Side-chain changes in a minibinder against a Peptidase M15A C-terminal domain-containing protein

The binder covered a surface formed by two helices and nearby loops of its target, a Peptidase M15A C-terminal domain-containing protein. This surface combined a hydrophobic patch with glutamates, lysines and exposed backbone groups. Every structure, contact and outcome described here was predicted by computation, and none was measured.

Target sequence: MKKYKNFKSSEFDSPDLPGSGENMKDEFMELLQEARNIAGVPFRITSGFRTQAYHDDLSRRGYKTSKSRSAHQDGYAADIHCSDTKTRWIMINAFLLAGFNRIGIGTNFIHIDNAPNKTENRIWTY

Starting binder, 82 residues: QSRMTPAEIREQAEHLAAGLRPRVARAIERGDPYDALFARLRRIVRFYASAHDLSPRRERRLLRLAVENLQLVIAEEERRAQ

Predicted complex (target, then binder):
């Protein structure tokens, strides 16, 4: 992972593996930094890279896990804290302007990814 | 806040232009014209002005400085590509 003005790799660590945030793809991180510049508001990363071990651990503990490989496991995704309506509008616009075309909207977060093998042009809710 | 100082406007212009550096580098590598980069920058400034309640005068200043900074980024990347 290259250096980015507003993001340290540690913000993207899988909870089970300090330093694993270095596995974030620069193709994703360049868009995220561009979105941050456009938005002009801070981005708090609530989820970034996920190891296969962490994914498997969630399954063992009874959490539902994706049948297909998550964009987080390949370093192409992040979840950003967002619970305010104006900030949500700002972030969604910034993500679209930066070039993200896959956006998941939660009550308290927004998921973005640019995974190369997933269906493009999708906005969903949780 | 709509009350950005001239220094804050200059700083934001620098950030917006610098953020386009990877796209500038790719345009040079591919031999693409720069028109799309400037069109993109104009859309970004228009959005930013709306998002942060900038007056029309502050929006025009932000755009002018951002364009100037993008021209500098382009010149820098062209020199690095030689």
């Amino acid at each position: 992972m290259k250096k980015y003005k507003n993001f340290k790799s540690s913000e993207f660590d899988s909870p089970d593996l300090p330093g694993s945030g270095e596995n974030m793809k620069d193709e994703f991180m360049e868009l995220l930094q561009e979105a941050r510049n456009i938005a002009g508001v801070p981005f708090r990363i609530t989820s970034g890279f996920r190891t296969q071990a962490y994914h498997d651990d969630l399954s063992r503990r009874g959490y539902k896990t994706s049948k297909s490989r998550s964009a987080h496991q390949d370093g192409y995704a992040a979840d950003i804290h967002c619970s305010d309506t104006k900030t949500r509008w700002i972030m969604i616009n910034a993500f679209l302007l930066a070039g993200f075309n896959r956006i998941g909207i939660g009550t308290n977060f927004i998921h973005i990814d640019n995974a190369p093998n997933k269906t493009e042009n999708r906005i969903w809710t949780y | 806040q709509s009350r950005m100082t001239p220094a804050e406007i200059r700083e934001q212009a620098e950030h917006l232009a610098a953020g386009l550096r990877p796209r500038v580098a790719r345009a040079i590598e591919r031999g693409d014209p720069y028109d799309a980069l400037f069109a993109r920058l104009r859309r970004i400034v228009r959005f930013y002005a709306s998002a942060h309640d900038l007056s029309p005068r502050r929006e025009r200043r932000l755009l002018r400085l951002a364009v100037e900074n993008l021209q500098l980024v382009i010149a820098e990347e062209e020199r690095r590509a030689q």

The binder's first two helices supplied most of the interface. Each candidate was made from the baseline, the best design so far, and compared with it. Residues belong to the binder unless identified as the target's.

The first candidate combined Y48F and H52I in helix 2. Tyr48 had grazed target Ile38, Ala39 and Gly40, while His52 had hydrogen-bonded to the backbone of target Ala39 and rested against target Gly40. The pair scored far below the starting design. Phe48 kept the light contacts, but Ile52 made no lasting contact, and Asp53 lost its salt bridge to target Lys86. Losing these polar links was a plausible cause, although the two changes were not separated.

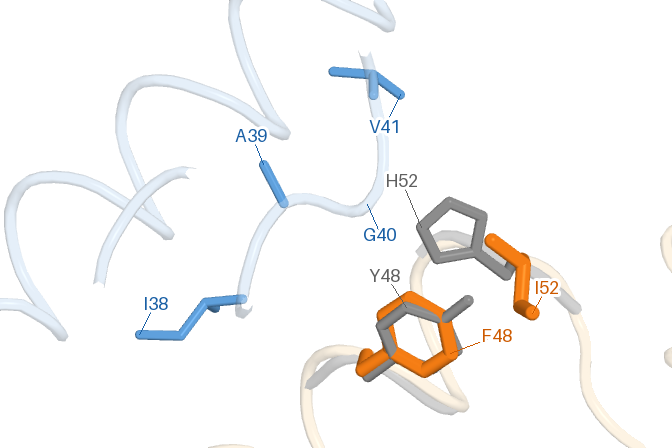
Y48F and H52I beside target Ile38, Ala39, Gly40 and Val41, with old side chains gray, new ones orange and target residues blue. These views use one predicted model apiece and draw its polar contacts as dashes; the description keeps to bonds found in a majority of the models.

G19S added a small side chain in helix 1, where glycine had only brushed target Glu34 and Asn37. It scored about level with the baseline and was not kept. Serine lay against both residues and Leu16 reached target Ile38, but the extra contacts brought no predicted advantage.

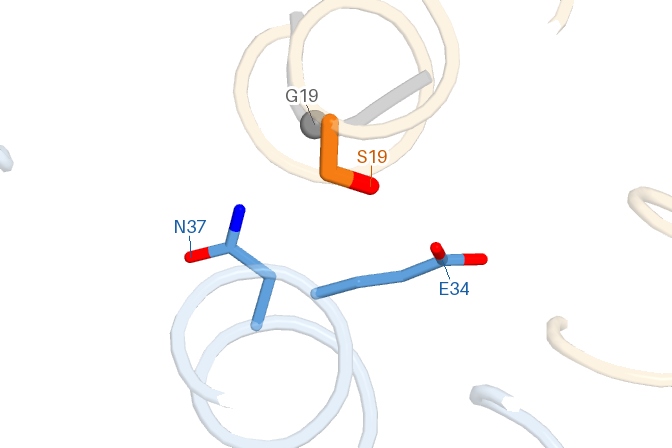
G19S beside target Glu34 and Asn37.

I44H was paired with Y48F in helix 2. Ile44 had rested on target Ile38, and Tyr48 had skimmed target residues 38 to 40. This combination was computed to be strongly favorable and became the baseline. His44 contacted target Glu34 as well as Ile38, Phe48 behaved like the tyrosine, and Arg40 lost a hydrogen bond to the backbone of target Ala98. A flat, polar ring may suit this boundary between acidic and hydrophobic surface, though this candidate alone could not assign the credit.

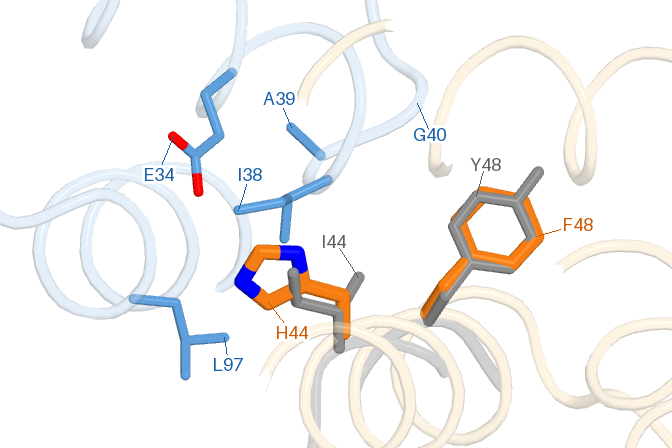
I44H and Y48F with target Glu34, Ile38, Ala39, Gly40 and Leu97.

R23H replaced a helix 1 arginine that had formed a salt bridge with target Glu34 and a hydrogen bond to the backbone of target Ala98. The candidate scored far below the baseline. His23 made only a hydrogen bond to target Glu34, although Arg40 regained its bond to target Ala98. Shorter and mostly uncharged, histidine probably could not serve both of arginine's partners.

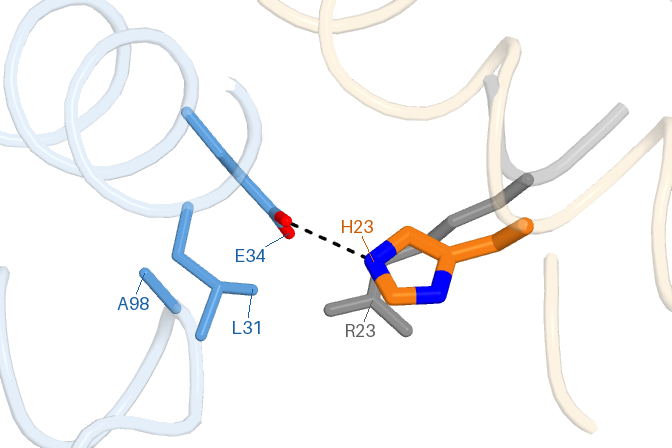
R23H with target Leu31, Glu34 and Ala98.

R3N altered a loop residue near the binder's amino terminus that had no persistent target contact. The computed effect was neutral, and Arg3 stayed. Asparagine also remained clear of the target, which likely explained the indifference.

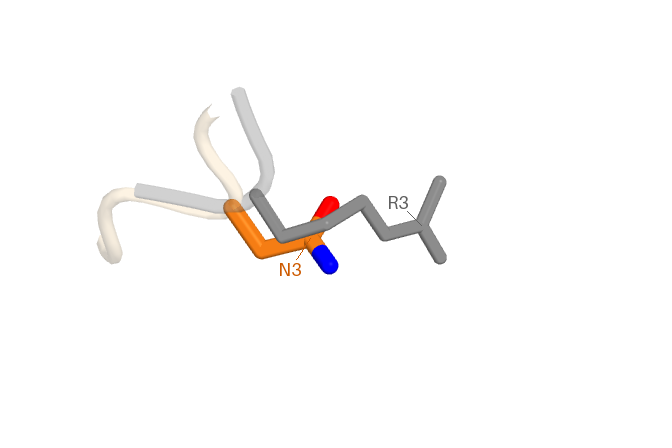
R3N, with no target residue near enough to be drawn.

The next candidate combined F48Y, at the light contact with target residues 38 to 40, and I74V, off the interface in helix 3. It scored about the same as the baseline and was not adopted. Neither position changed its contacts. The hydroxyl at position 48 thus seemed unimportant, pointing indirectly to I44H for the earlier gain and H52I for the earlier loss.

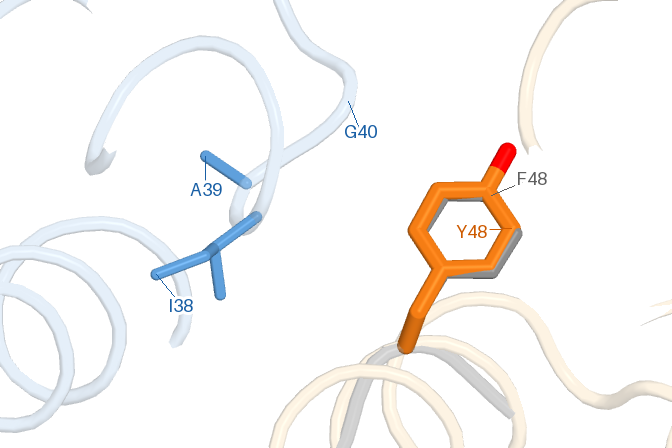
F48Y beside target Ile38, Ala39 and Gly40.

P22V replaced the helix 1 proline that had sat against target Glu30. The change was computed to be strongly unfavorable. Valine kept that contact, while His44 lost touch with target Glu34. This small difference hardly explained the penalty; proline's constrained backbone may have helped set the shape of the helix.

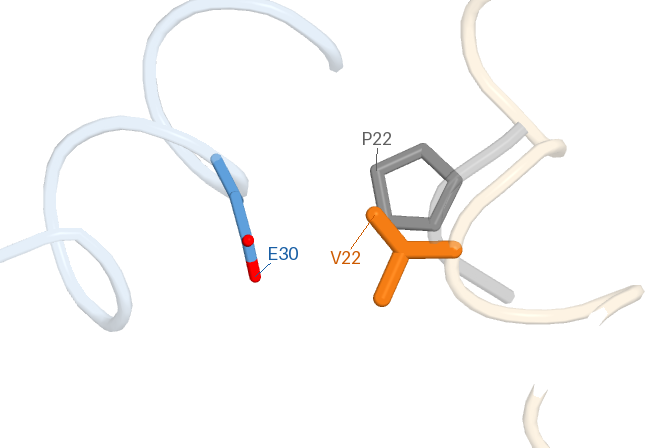
P22V beside target Glu30.

L16N in helix 1 came together with F47V in helix 2. Leu16 had touched target Ile38, and Phe47 had nestled among target Ile38, Trp89, Ile90, Asn93 and Leu97. The pair scored far below the baseline. The binder could no longer be placed reliably, so its new contacts were unknown. Both changes removed hydrophobic bulk around target Ile38, and either could have been responsible.

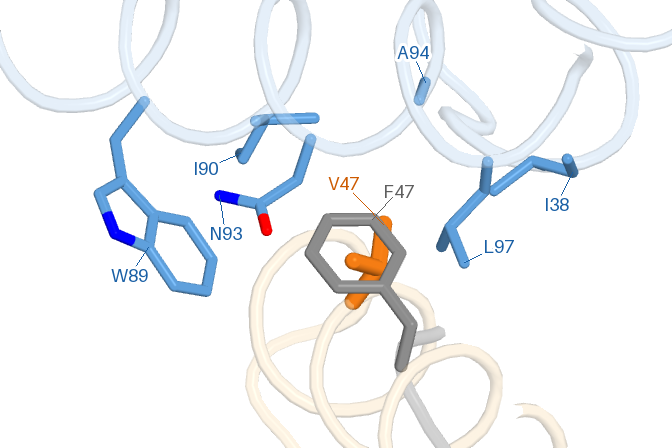
F47V with target Ile38, Trp89, Ile90, Asn93, Ala94 and Leu97.

G19H introduced a ring where glycine had lightly met target Glu34 and Asn37. The computed result was highly unfavorable, and the binding arrangement became uncertain. Since serine had been tolerated, the gap between the helices probably had room only for a small side chain.

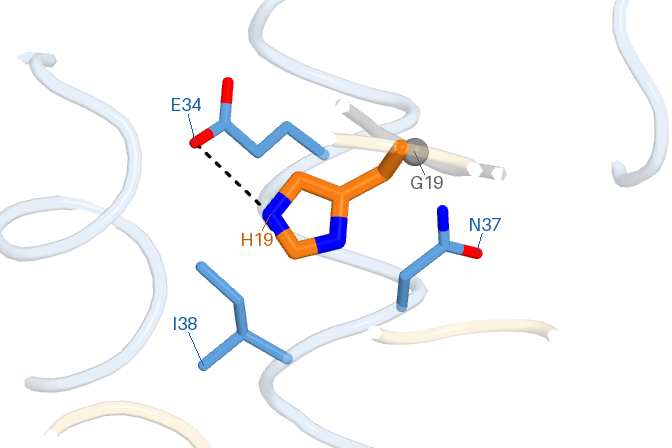
G19H with target Glu34, Asn37 and Ile38.

L16V shortened the leucine lying against target Ile38. This candidate scored below the baseline. Valine merely grazed target Asn37, suggesting that hydrophobic character was insufficient without leucine's reach.

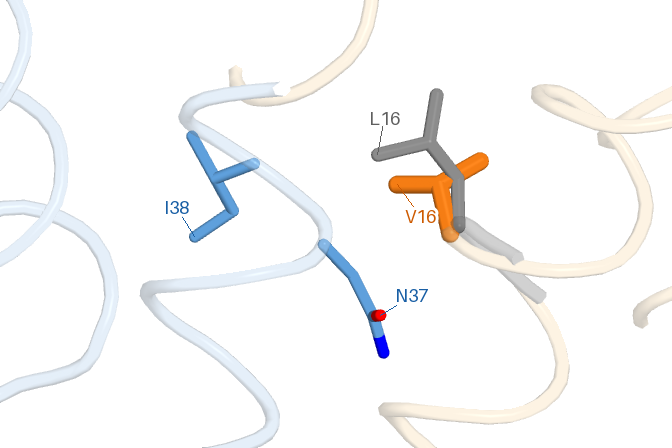
L16V beside target Asn37 and Ile38.

P22R and R23S changed adjacent residues, the proline touching target Glu30 and the arginine linking target Glu34 and Ala98. Together they were computed to be strongly unfavorable. Arg22 formed a salt bridge with target Glu30 but approached the like charge of target Lys2, and Ser23 had no stable partner. His44 gained contact with target Leu97, whereas Arg26 lost its salt bridge to target Glu30, and His15 and Arg40 lost hydrogen bonds to target Asn37 and Leu97, respectively. Moving the positive charge by one position apparently disrupted the wider polar network.

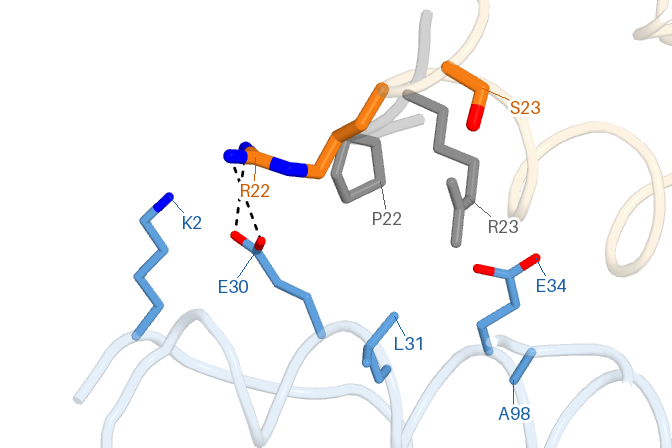
P22R and R23S with target Lys2, Glu30, Leu31, Glu34 and Ala98.

P22R was also made alone, again replacing the proline at target Glu30. It scored far below the baseline. Arg22 scarcely reached that glutamate, Arg26 and Arg40 lost their salt bridges, and Arg23 no longer lay closely against target Glu34, although His44 reached target Leu97. Replacing the proline was therefore costly even with Arg23 present.

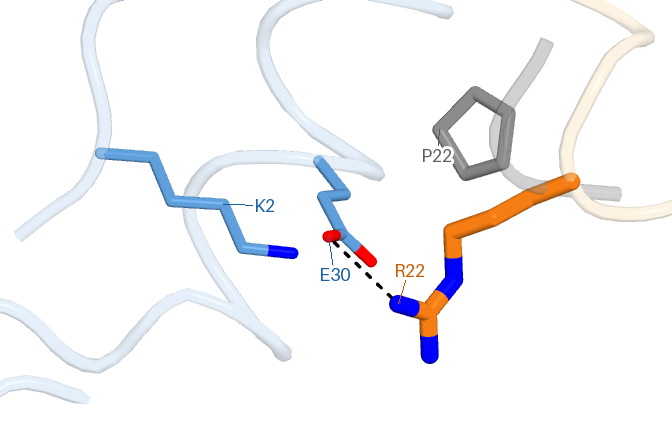
P22R beside target Lys2 and Glu30.

Another candidate joined P22R, at the same target Glu30 contact, with R61L, at a helix 3 position that did not engage the target. The computed outcome was very unfavorable. Leu61 stayed off the interface, while Arg22 touched target Glu30 and paired with target Glu34. The surrounding gains and losses matched those of P22R alone, so the new salt bridge apparently did not compensate for the disturbed network.

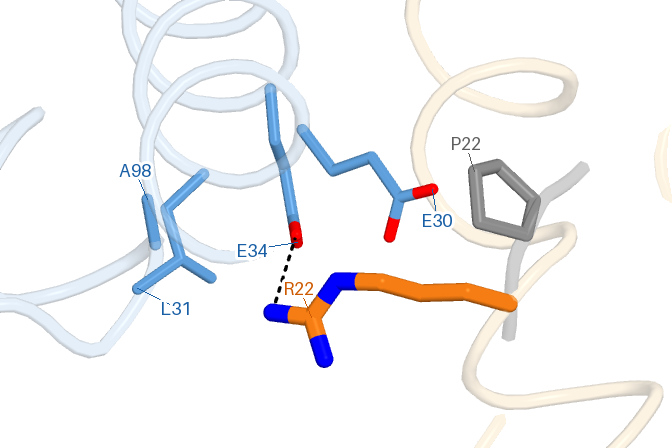
P22R with target Glu30, Leu31, Glu34 and Ala98.

F48R and A51D placed charges in helix 2, where Phe48 had skimmed target residues 38 to 40 and Ala51 had met target Ile90. The candidate scored far below the baseline, and no dependable model of the complex emerged. Burying aspartate against isoleucine would be expected to carry a cost, but the arginine could also have contributed.

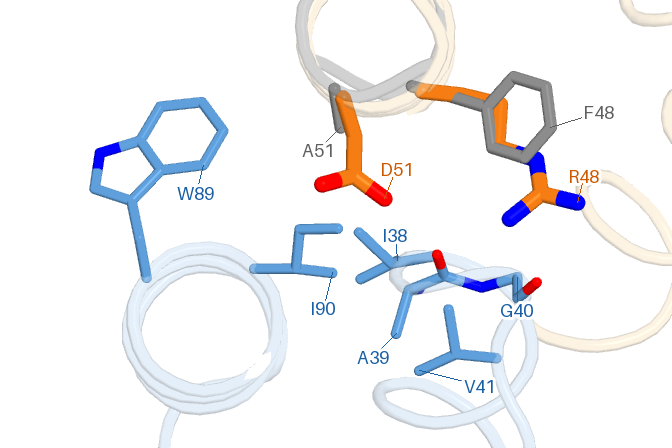
F48R and A51D, laid onto the earlier design's pose, with target Ile38, Ala39, Gly40, Val41, Trp89 and Ile90.

F48Y and A51I changed the same positions, the ring near target Gly40 and the methyl group on target Ile90. This pair was computed to be strongly unfavorable. Contacts nevertheless grew: Tyr48 settled against target Gly40, Ile51 against target Ala39, Trp89 and Ile90, and Leu16 against target Asn37. These did not explain the result. Because tyrosine had been tolerated before, crowding by the branched isoleucine was the likelier cause.

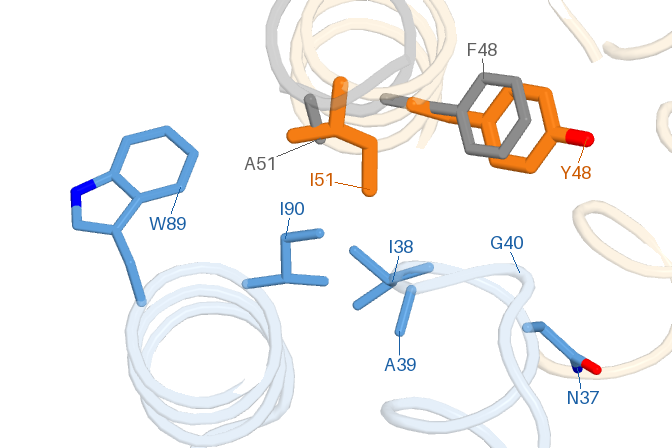
A51I and F48Y with target Asn37, Ile38, Ala39, Gly40, Trp89 and Ile90.

H52V replaced the histidine that had hydrogen-bonded to the backbone of target Ala39 and touched target Gly40. It scored below the baseline. Valine found no lasting partner, and Ala51 lost contact with target Ile90. Like isoleucine earlier, valine has no side-chain group for the hydrogen bond that probably secured this end of helix 2.

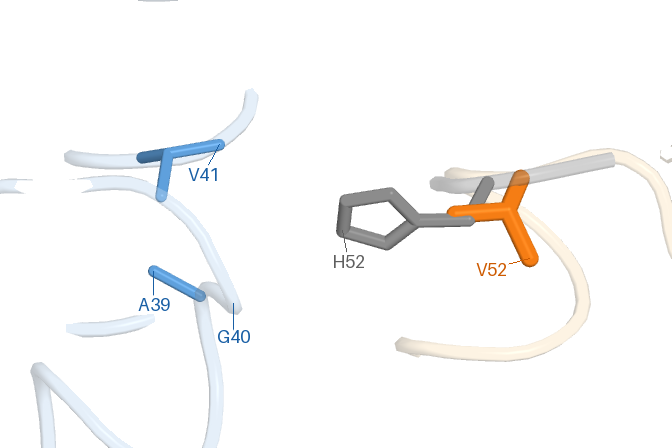
H52V beside target Ala39, Gly40 and Val41.

H15D changed a helix 1 histidine that had lain against target Lys5 and Asn37, with a backbone hydrogen bond to the latter. The candidate scored above the baseline and replaced it. Asp15 preserved those contacts and added a salt bridge to target Lys5. Glu11 also paired with that lysine, and Arg40 recovered its bond to the backbone of target Ala98. Better charge complementarity was the likely reason for the gain.

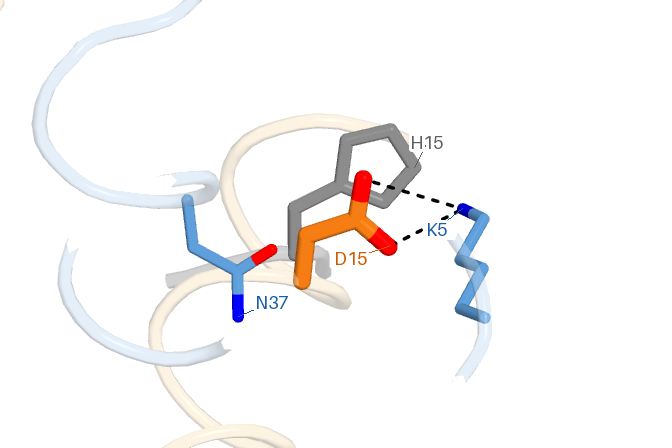
H15D beside target Lys5 and Asn37.

H44Y enlarged the ring resting on target Glu34 and Ile38. It scored about level with the baseline, and His44 was retained. Tyrosine kept both contacts, hydrogen-bonded to target Glu34 and reached target Leu97. However, Arg40 lost its links to target Glu34 and Ala98, and Asp15 fitted less closely against target Asn37, so gains and losses may have cancelled.

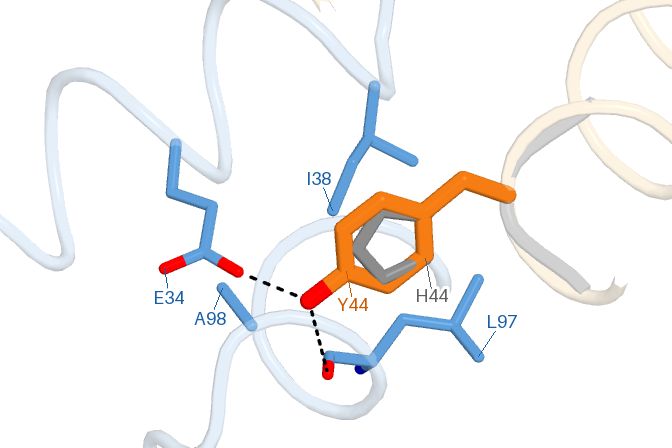
H44Y with target Glu34, Ile38, Leu97 and Ala98.

The best design overall carried H15D, I44H and Y48F. It scored far above the starting design, and its interface was predicted with confidence.

Final binder sequence: QSRMTPAEIREQAEDLAAGLRPRVARAIERGDPYDALFARLRRHVRFFASAHDLSPRRERRLLRLAVENLQLVIAEEERRAQ

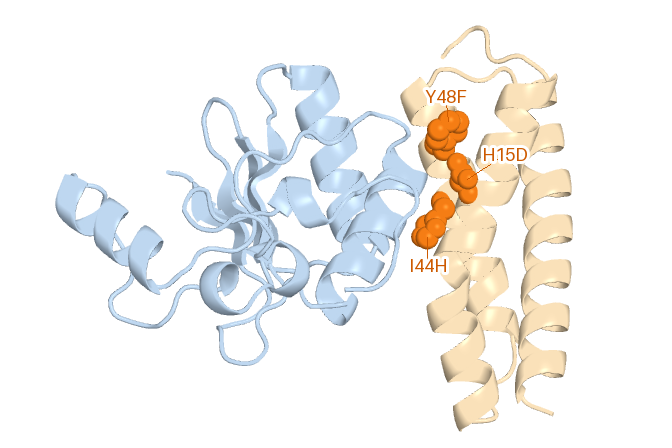
The final complex, with the target pale blue, the binder pale orange and the side chains that differ from the start as orange spheres.

For this target, the predictions favored a hydrophobic center bordered by well-placed polar groups. Phe47 covered the patch around target Ile38, Trp89, Ile90 and Leu97, although it was never changed alone. Around it, the models preferred leucine's length at position 16, a small alanine at 51, and apparently a polar aromatic ring, histidine or tyrosine, at 44. Position 48 accepted phenylalanine or tyrosine, and position 19 glycine or serine.

At the border, the favored design placed Glu11 and Asp15 opposite target Lys5, Arg23 and Arg40 at target Glu34, Arg26 at target Glu30, and Asp53 at target Lys86, with His52 bonded to the target backbone. The predictions argued against valine or arginine in place of Pro22, shorter residues at 23, aliphatic residues at 52, bulk at 19, and probably bulk or charge at 51. Added contacts alone did not ensure better predicted binding, particularly when existing salt bridges were lost in exchange.